# Shaping a nanobody against a Mucilaginibacter sigma factor

The target is the ECF-subfamily sigma-24 subunit of RNA polymerase from Mucilaginibacter.

Target sequence: MPLYKELADDQILQSWISGDDQAFAEIYNRYWKRLVALAYTHTKDKFLAEEITQEVFLSLLNRKDSLKILTLSAYLNSAVKFAIYKYIYSRNRRIEIFNAVTKNAKGELPDEIVHAKFLNEYLNDVINKLPEKCRMAYGYSREMGLSTKQIAELMGISERTVEYHILKALNTLKIHLKEFLMIVTIVKFLSNIK

Starting nanobody, numbered sequentially along its chain: QVQLVESGGGLVQAGGSLRLSCAASGSIGRLIVGGWYRQAPGKQRELVATIFPGGPKNYADSVKGRFTISRDNAKNTVYLQMNSLKPEDTAVYYCRHTYIDGGNELRYWGQGTQVTVSS

Every structure and outcome here is computed, and none is measured.

## CDR2 and CDR3 against the target's helices

Is T50→D, in CDR2, predicted to undermine what the starting template does well?

Result: No, it keeps pace. Aspartate retains threonine's hydrogen bond to the target's Y28 and adds one to Q54. However, the binder's G103 loses its backbone bond to the target's N62, which may cancel the gain. The template stays.

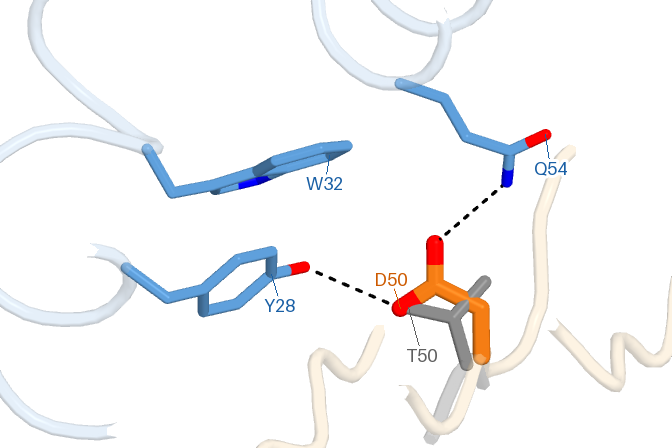
T50→D beside the target's Y28, W32 and Q54, with the old side chain gray, the new one orange and target residues blue. The close-ups each come from a single predicted structure, whose polar contacts are dashed; a bond that most other predictions lack is treated as absent in the text.

Does I100→S, in CDR3, weaken predicted binding?

Result: No, binding looks unaffected. Isoleucine rests against the target's N62, whereas the smaller serine makes no lasting contact, and the binder's G103 again loses its bond. Neither contact seems essential here. Serine is not kept.

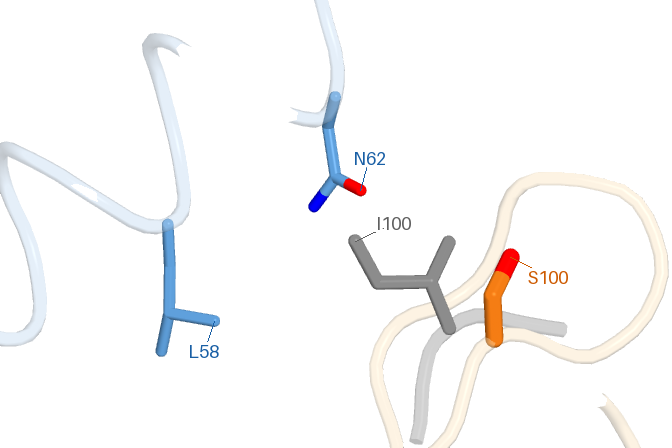
I100→S with the target's L58 and N62.

True or false: F52→G, in CDR2, is predicted to strengthen binding.

Result: False; binding gets far weaker. The phenylalanine ring nestles among the target's F24, Y28, Q54, F57 and L61. Glycine probably leaves this largely hydrophobic patch unfilled, and the variant has no reliable placement on the target. F52 stays.

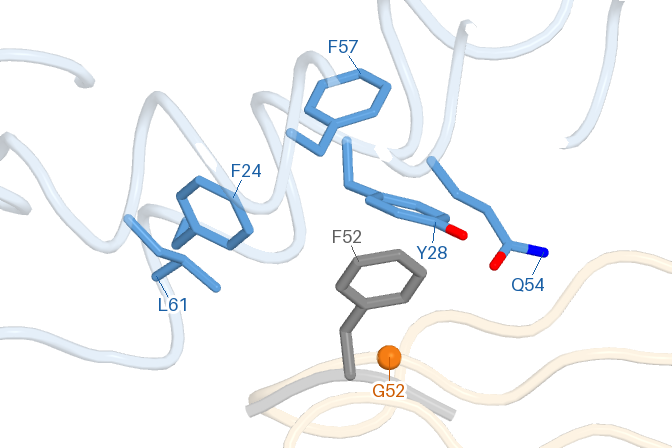
F52→G among the target's F24, Y28, Q54, F57 and L61.

Are P56→L and N58→V, both in CDR2, expected to undermine the template's hold?

Result: Yes, they undermine it. Proline sits against the target's F24, A25 and Y28, while asparagine touches Y28 and W32 and hydrogen-bonds to the latter. The variant's position is uncertain, so its contacts cannot be read. Leucine may crowd the helix and valine cannot make that side-chain bond, but either could be responsible. Both are dropped.

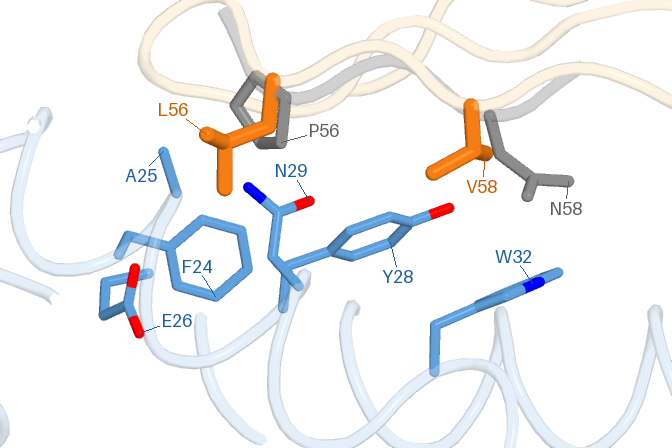
P56→L and N58→V laid onto the earlier design's pose, near the target's A25, Y28 and W32.

Does F52→W weaken modelled binding?

Result: No, it strengthens it greatly. Tryptophan keeps all of phenylalanine's partners, reaches the target's L58 and hydrogen-bonds to Y28. A larger ring with a polar NH seems to fill this patch better. The binder's framework Q44 also gains a hydrogen bond to the target's D45. This variant becomes the template.

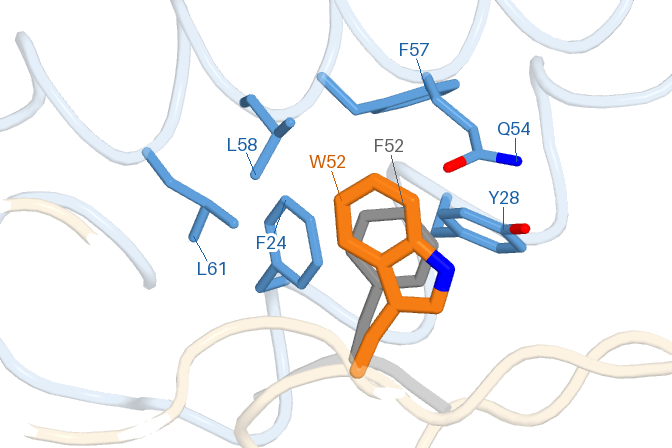
F52→W among the target's F24, Y28, Q54, F57, L58 and L61.

## CDR3 along the helix from E51 to N62

True or false: G103→N, in CDR3, improves predicted binding.

Result: False; binding is essentially unchanged. Asparagine makes the same backbone hydrogen bond to the target's N62 as glycine, and its side chain adds no steady contact. G103 stays.

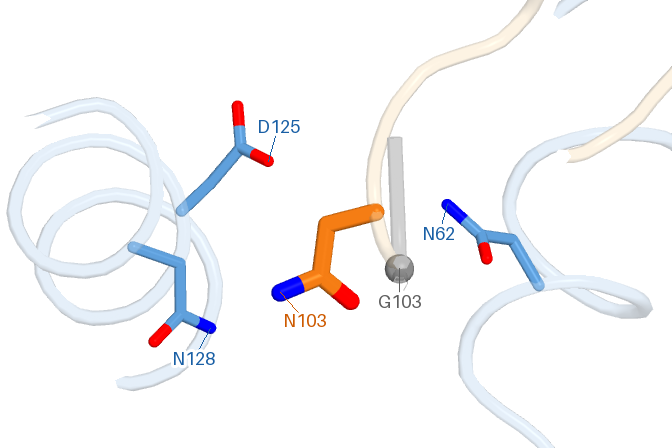
G103→N near the target's N62, D125 and N128.

Is G103→L predicted to undermine the template?

Result: No, it keeps pace. The backbone bond to the target's N62 survives, and leucine also leans on N128 without evident benefit. The side chain seems to matter little here, and glycine remains.

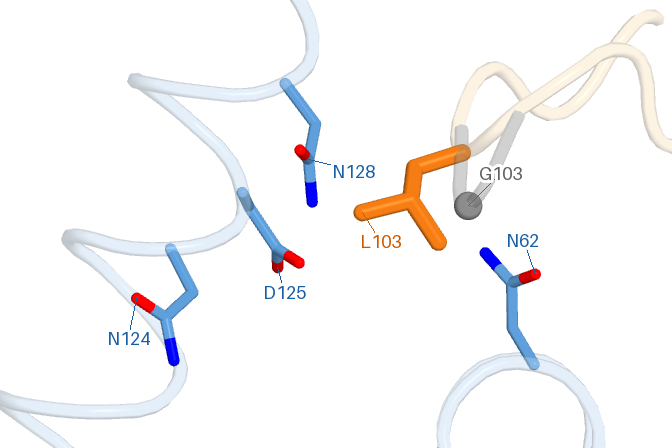
G103→L near the target's N62, N124, D125 and N128.

Do R96→Y and R107→V, both in CDR3, weaken predicted binding?

Result: Yes, they do, by a wide margin. R96 forms a salt bridge with the target's E51 and a hydrogen bond to Q54, while R107 only grazes E55 and L58. The variant finds no dependable binding position. Removing two positive charges opposite an acidic stretch is a plausible cause, though their shares cannot be separated. Both arginines stay.

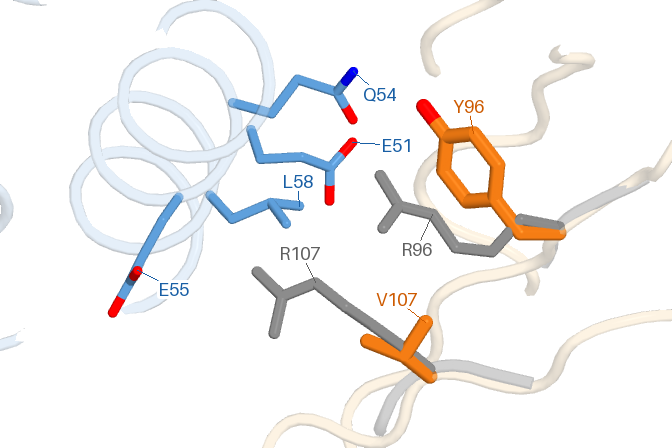
R96→Y and R107→V laid onto the earlier design's pose, facing the target's E51, Q54, E55 and L58.

True or false: E105→I, in CDR3, is expected to strengthen binding.

Result: True, binding improves. Glutamate lies against the target's L58 and hydrogen-bonds to the backbone of S59. Isoleucine keeps only the L58 contact, but the binder's R107 gains a salt bridge to the target's E55, perhaps helped by the removal of a nearby negative charge. The framework's Q44 and R45 lose contact with the target's D45 and F47, respectively. I105 joins the template.

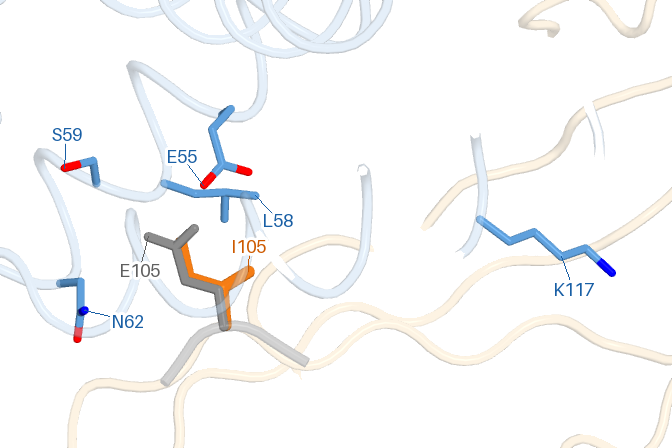
E105→I beside the target's E55, L58, S59 and N62.

Are N104→T and I105→F, together in CDR3, predicted to undermine the template?

Result: Yes, they undermine it. Threonine gives up asparagine's faint touch on the target's N62, while phenylalanine spans L58 and N62. The binder's Q44 regains its bond, but I100 loses the target's L61 and N62, and G103 loses its backbone bond. The pair may displace the loop, and neither substitution is kept.

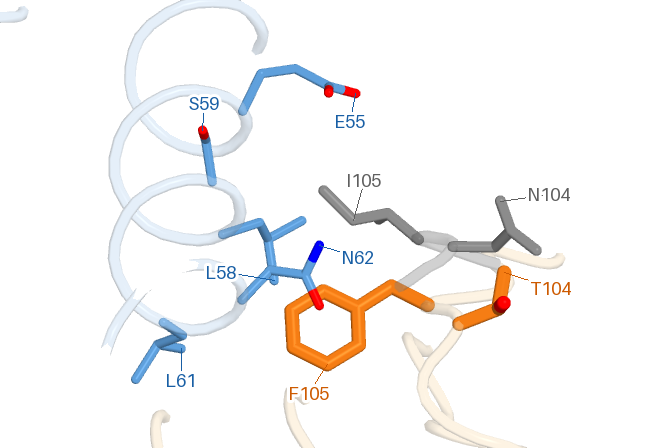
N104→T and I105→F near the target's L58, L61 and N62.

## The loops around the target's Y28, L58 and L61

Do I32→V in CDR1 and P56→A in CDR2 weaken predicted binding?

Result: No, they strengthen it. Valine, like isoleucine, only brushes the target's L58 and L61, and alanine takes over proline's contacts with A25 and Y28. The binder's G54 loses a backbone bond to the target's Q22. These contacts do not explain the gain, and neither substitution can be credited alone. Both enter the template.

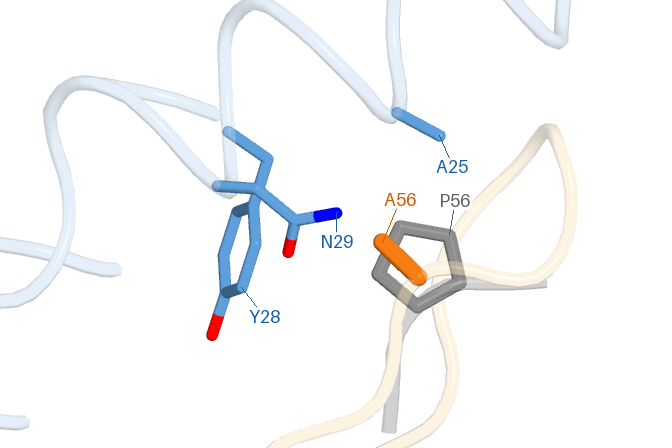
P56→A beside the target's A25, Y28 and N29.

True or false: T50→D in CDR2 with I100→V in CDR3 strengthens modelled binding.

Result: False; binding gets weaker. In this template, either residue at 50 only skims the target's Y28 and Q54. Valine keeps isoleucine's contact with N62 but loses L61. The binder's R107 gains a bond to the target's Q54, while framework Y37 loses its own and N58 comes off the target's Y28. T50→D and a smaller residue at 100 were each tolerated earlier, so the combination or the changed template may matter. The pair is dropped.

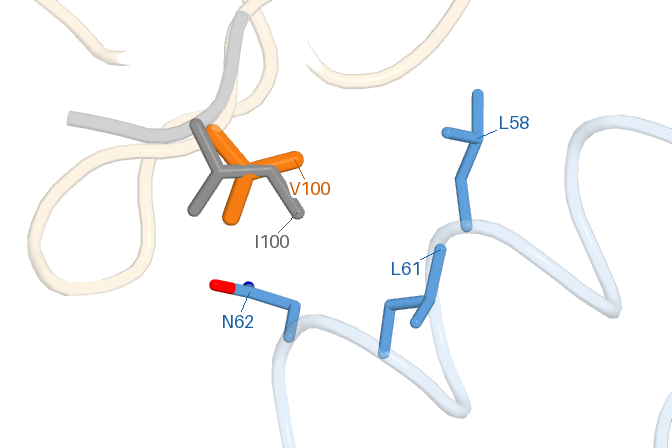
I100→V near the target's L58, L61 and N62.

Is I100→F, in CDR3, expected to undermine the template?

Result: No, it keeps pace. The ring preserves isoleucine's contacts with the target's L61 and N62 and extends to L58. There seems to be room for bulk but little reward for it, and I100 stays.

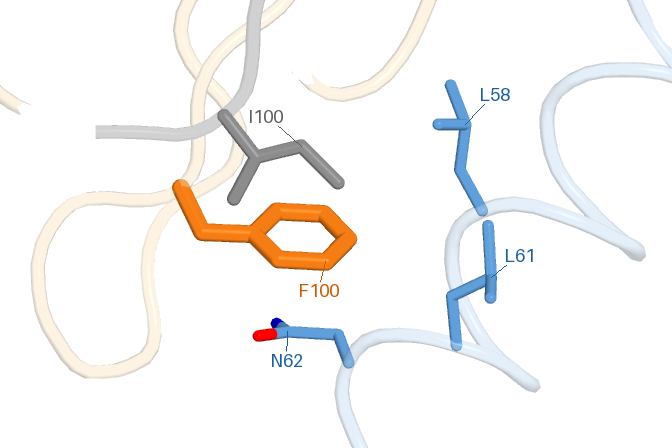
I100→F against the target's L58, L61 and N62.

Does K57→N, in CDR2, weaken predicted binding?

Result: No, binding looks unaffected. Lysine and asparagine both make only glancing contact with the target's Y28, so the positive charge probably contributes little. K57 stays.

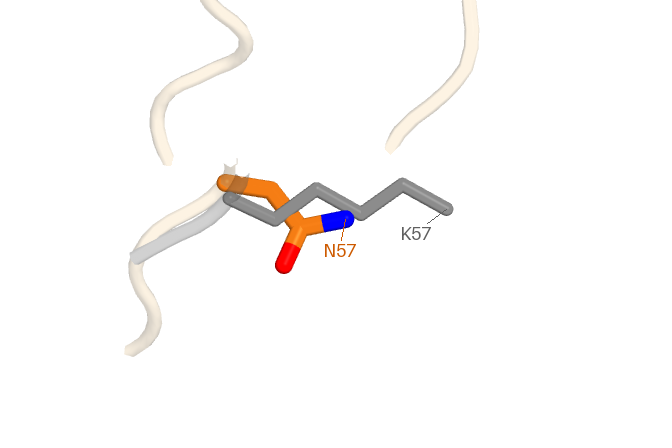
K57→N, with no target residue close enough to be drawn.

True or false: I105→E, restoring the original CDR3 residue, strengthens predicted binding.

Result: False; binding is essentially unchanged. Both side chains rest on the target's L58. Isoleucine's earlier advantage does not show in this template, so it may depend on the rest of the design and is no firm rule against negative charge here. I105 remains.

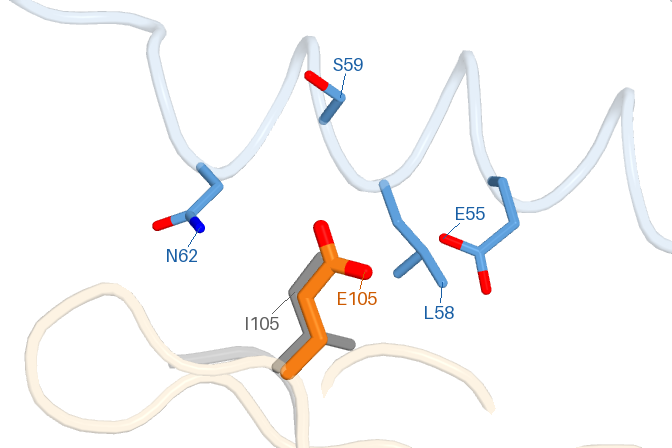
I105→E beside the target's E55, L58, S59 and N62.

## CDR2 near the target's D21 and Q22

Are G54→T in CDR2 and R107→H in CDR3 predicted to undermine the template?

Result: Yes, severely. Glycine hardly meets the target's D21, Q22 and A25, whereas threonine presses on D21 and F24. Histidine replaces arginine's salt bridge to E55 with a hydrogen bond. The binder's Q44 regains its bond, but W52 loses its bond to the target's Y28, P53 leaves F24, and I100 leaves L61. A shifted CDR2 and the lost charge could both contribute. Neither substitution is kept.

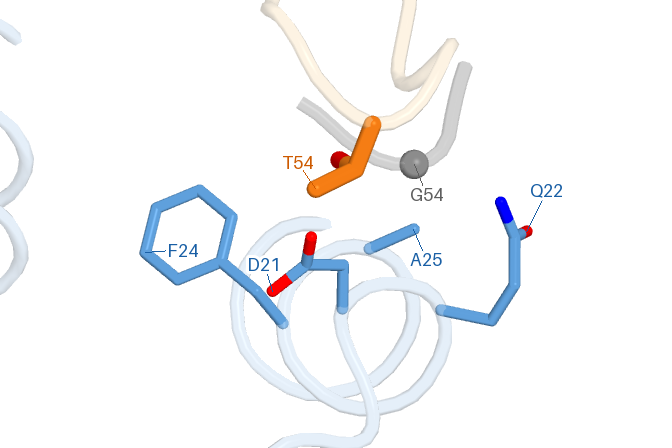
G54→T near the target's D21, Q22, F24 and A25.

Does G54→R alone weaken modelled binding?

Result: Yes, it does, sharply. Arginine lies against the target's D21 and Q22 and even forms a salt bridge with D21, yet the binder's P53 again loses the target's F24. Both replacements at 54 accompany that loss, suggesting that the loop needs glycine's small size or backbone freedom. G54 stays.

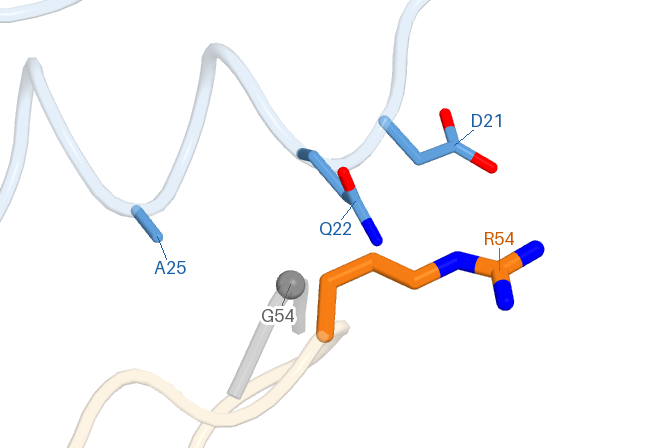
G54→R beside the target's D21, Q22 and A25.

## The whole interface

The best design carries I32→V, F52→W, P56→A and E105→I. It is predicted to bind far better than the starting nanobody, with a confidently modelled interface.

Its sequence: QVQLVESGGGLVQAGGSLRLSCAASGSIGRLVVGGWYRQAPGKQRELVATIWPGGAKNYADSVKGRFTISRDNAKNTVYLQMNSLKPEDTAVYYCRHTYIDGGNILRYWGQGTQVTVSS

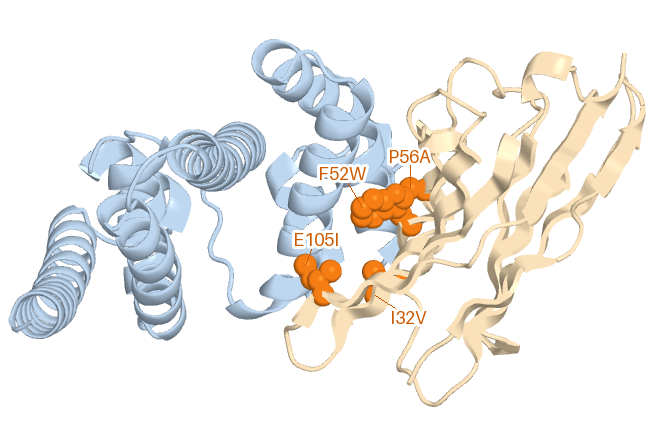
The final complex, with the target pale blue, the binder pale orange and side chains that differ from the start as orange spheres.

Above all, the predictions favor a large aromatic at binder position 52, with tryptophan the best tried, covering the target's F24, Y28, F57, L58 and L61. Around it, they favor a compact CDR2: P53 against the target's F24 and L61, glycine at 54, a small residue at 56, and N58 bonding to the target's W32.

The target's acidic E51 and E55 appear to suit the binder's R96 and R107, although neither arginine is tested alone. Framework Y37, also untested, bonds to the target's E51 and Q54. Binder positions 57, 100, 103 and 105 accept varied side chains when changed singly.

The predictions argue against emptying position 52 or adding a side chain at 54, even one that gains a salt bridge. They also disfavor removing both arginines and the pairings of L56 with V58, T104 with F105, and D50 with V100. An extra contact seems worth little if it disturbs the fit around W52.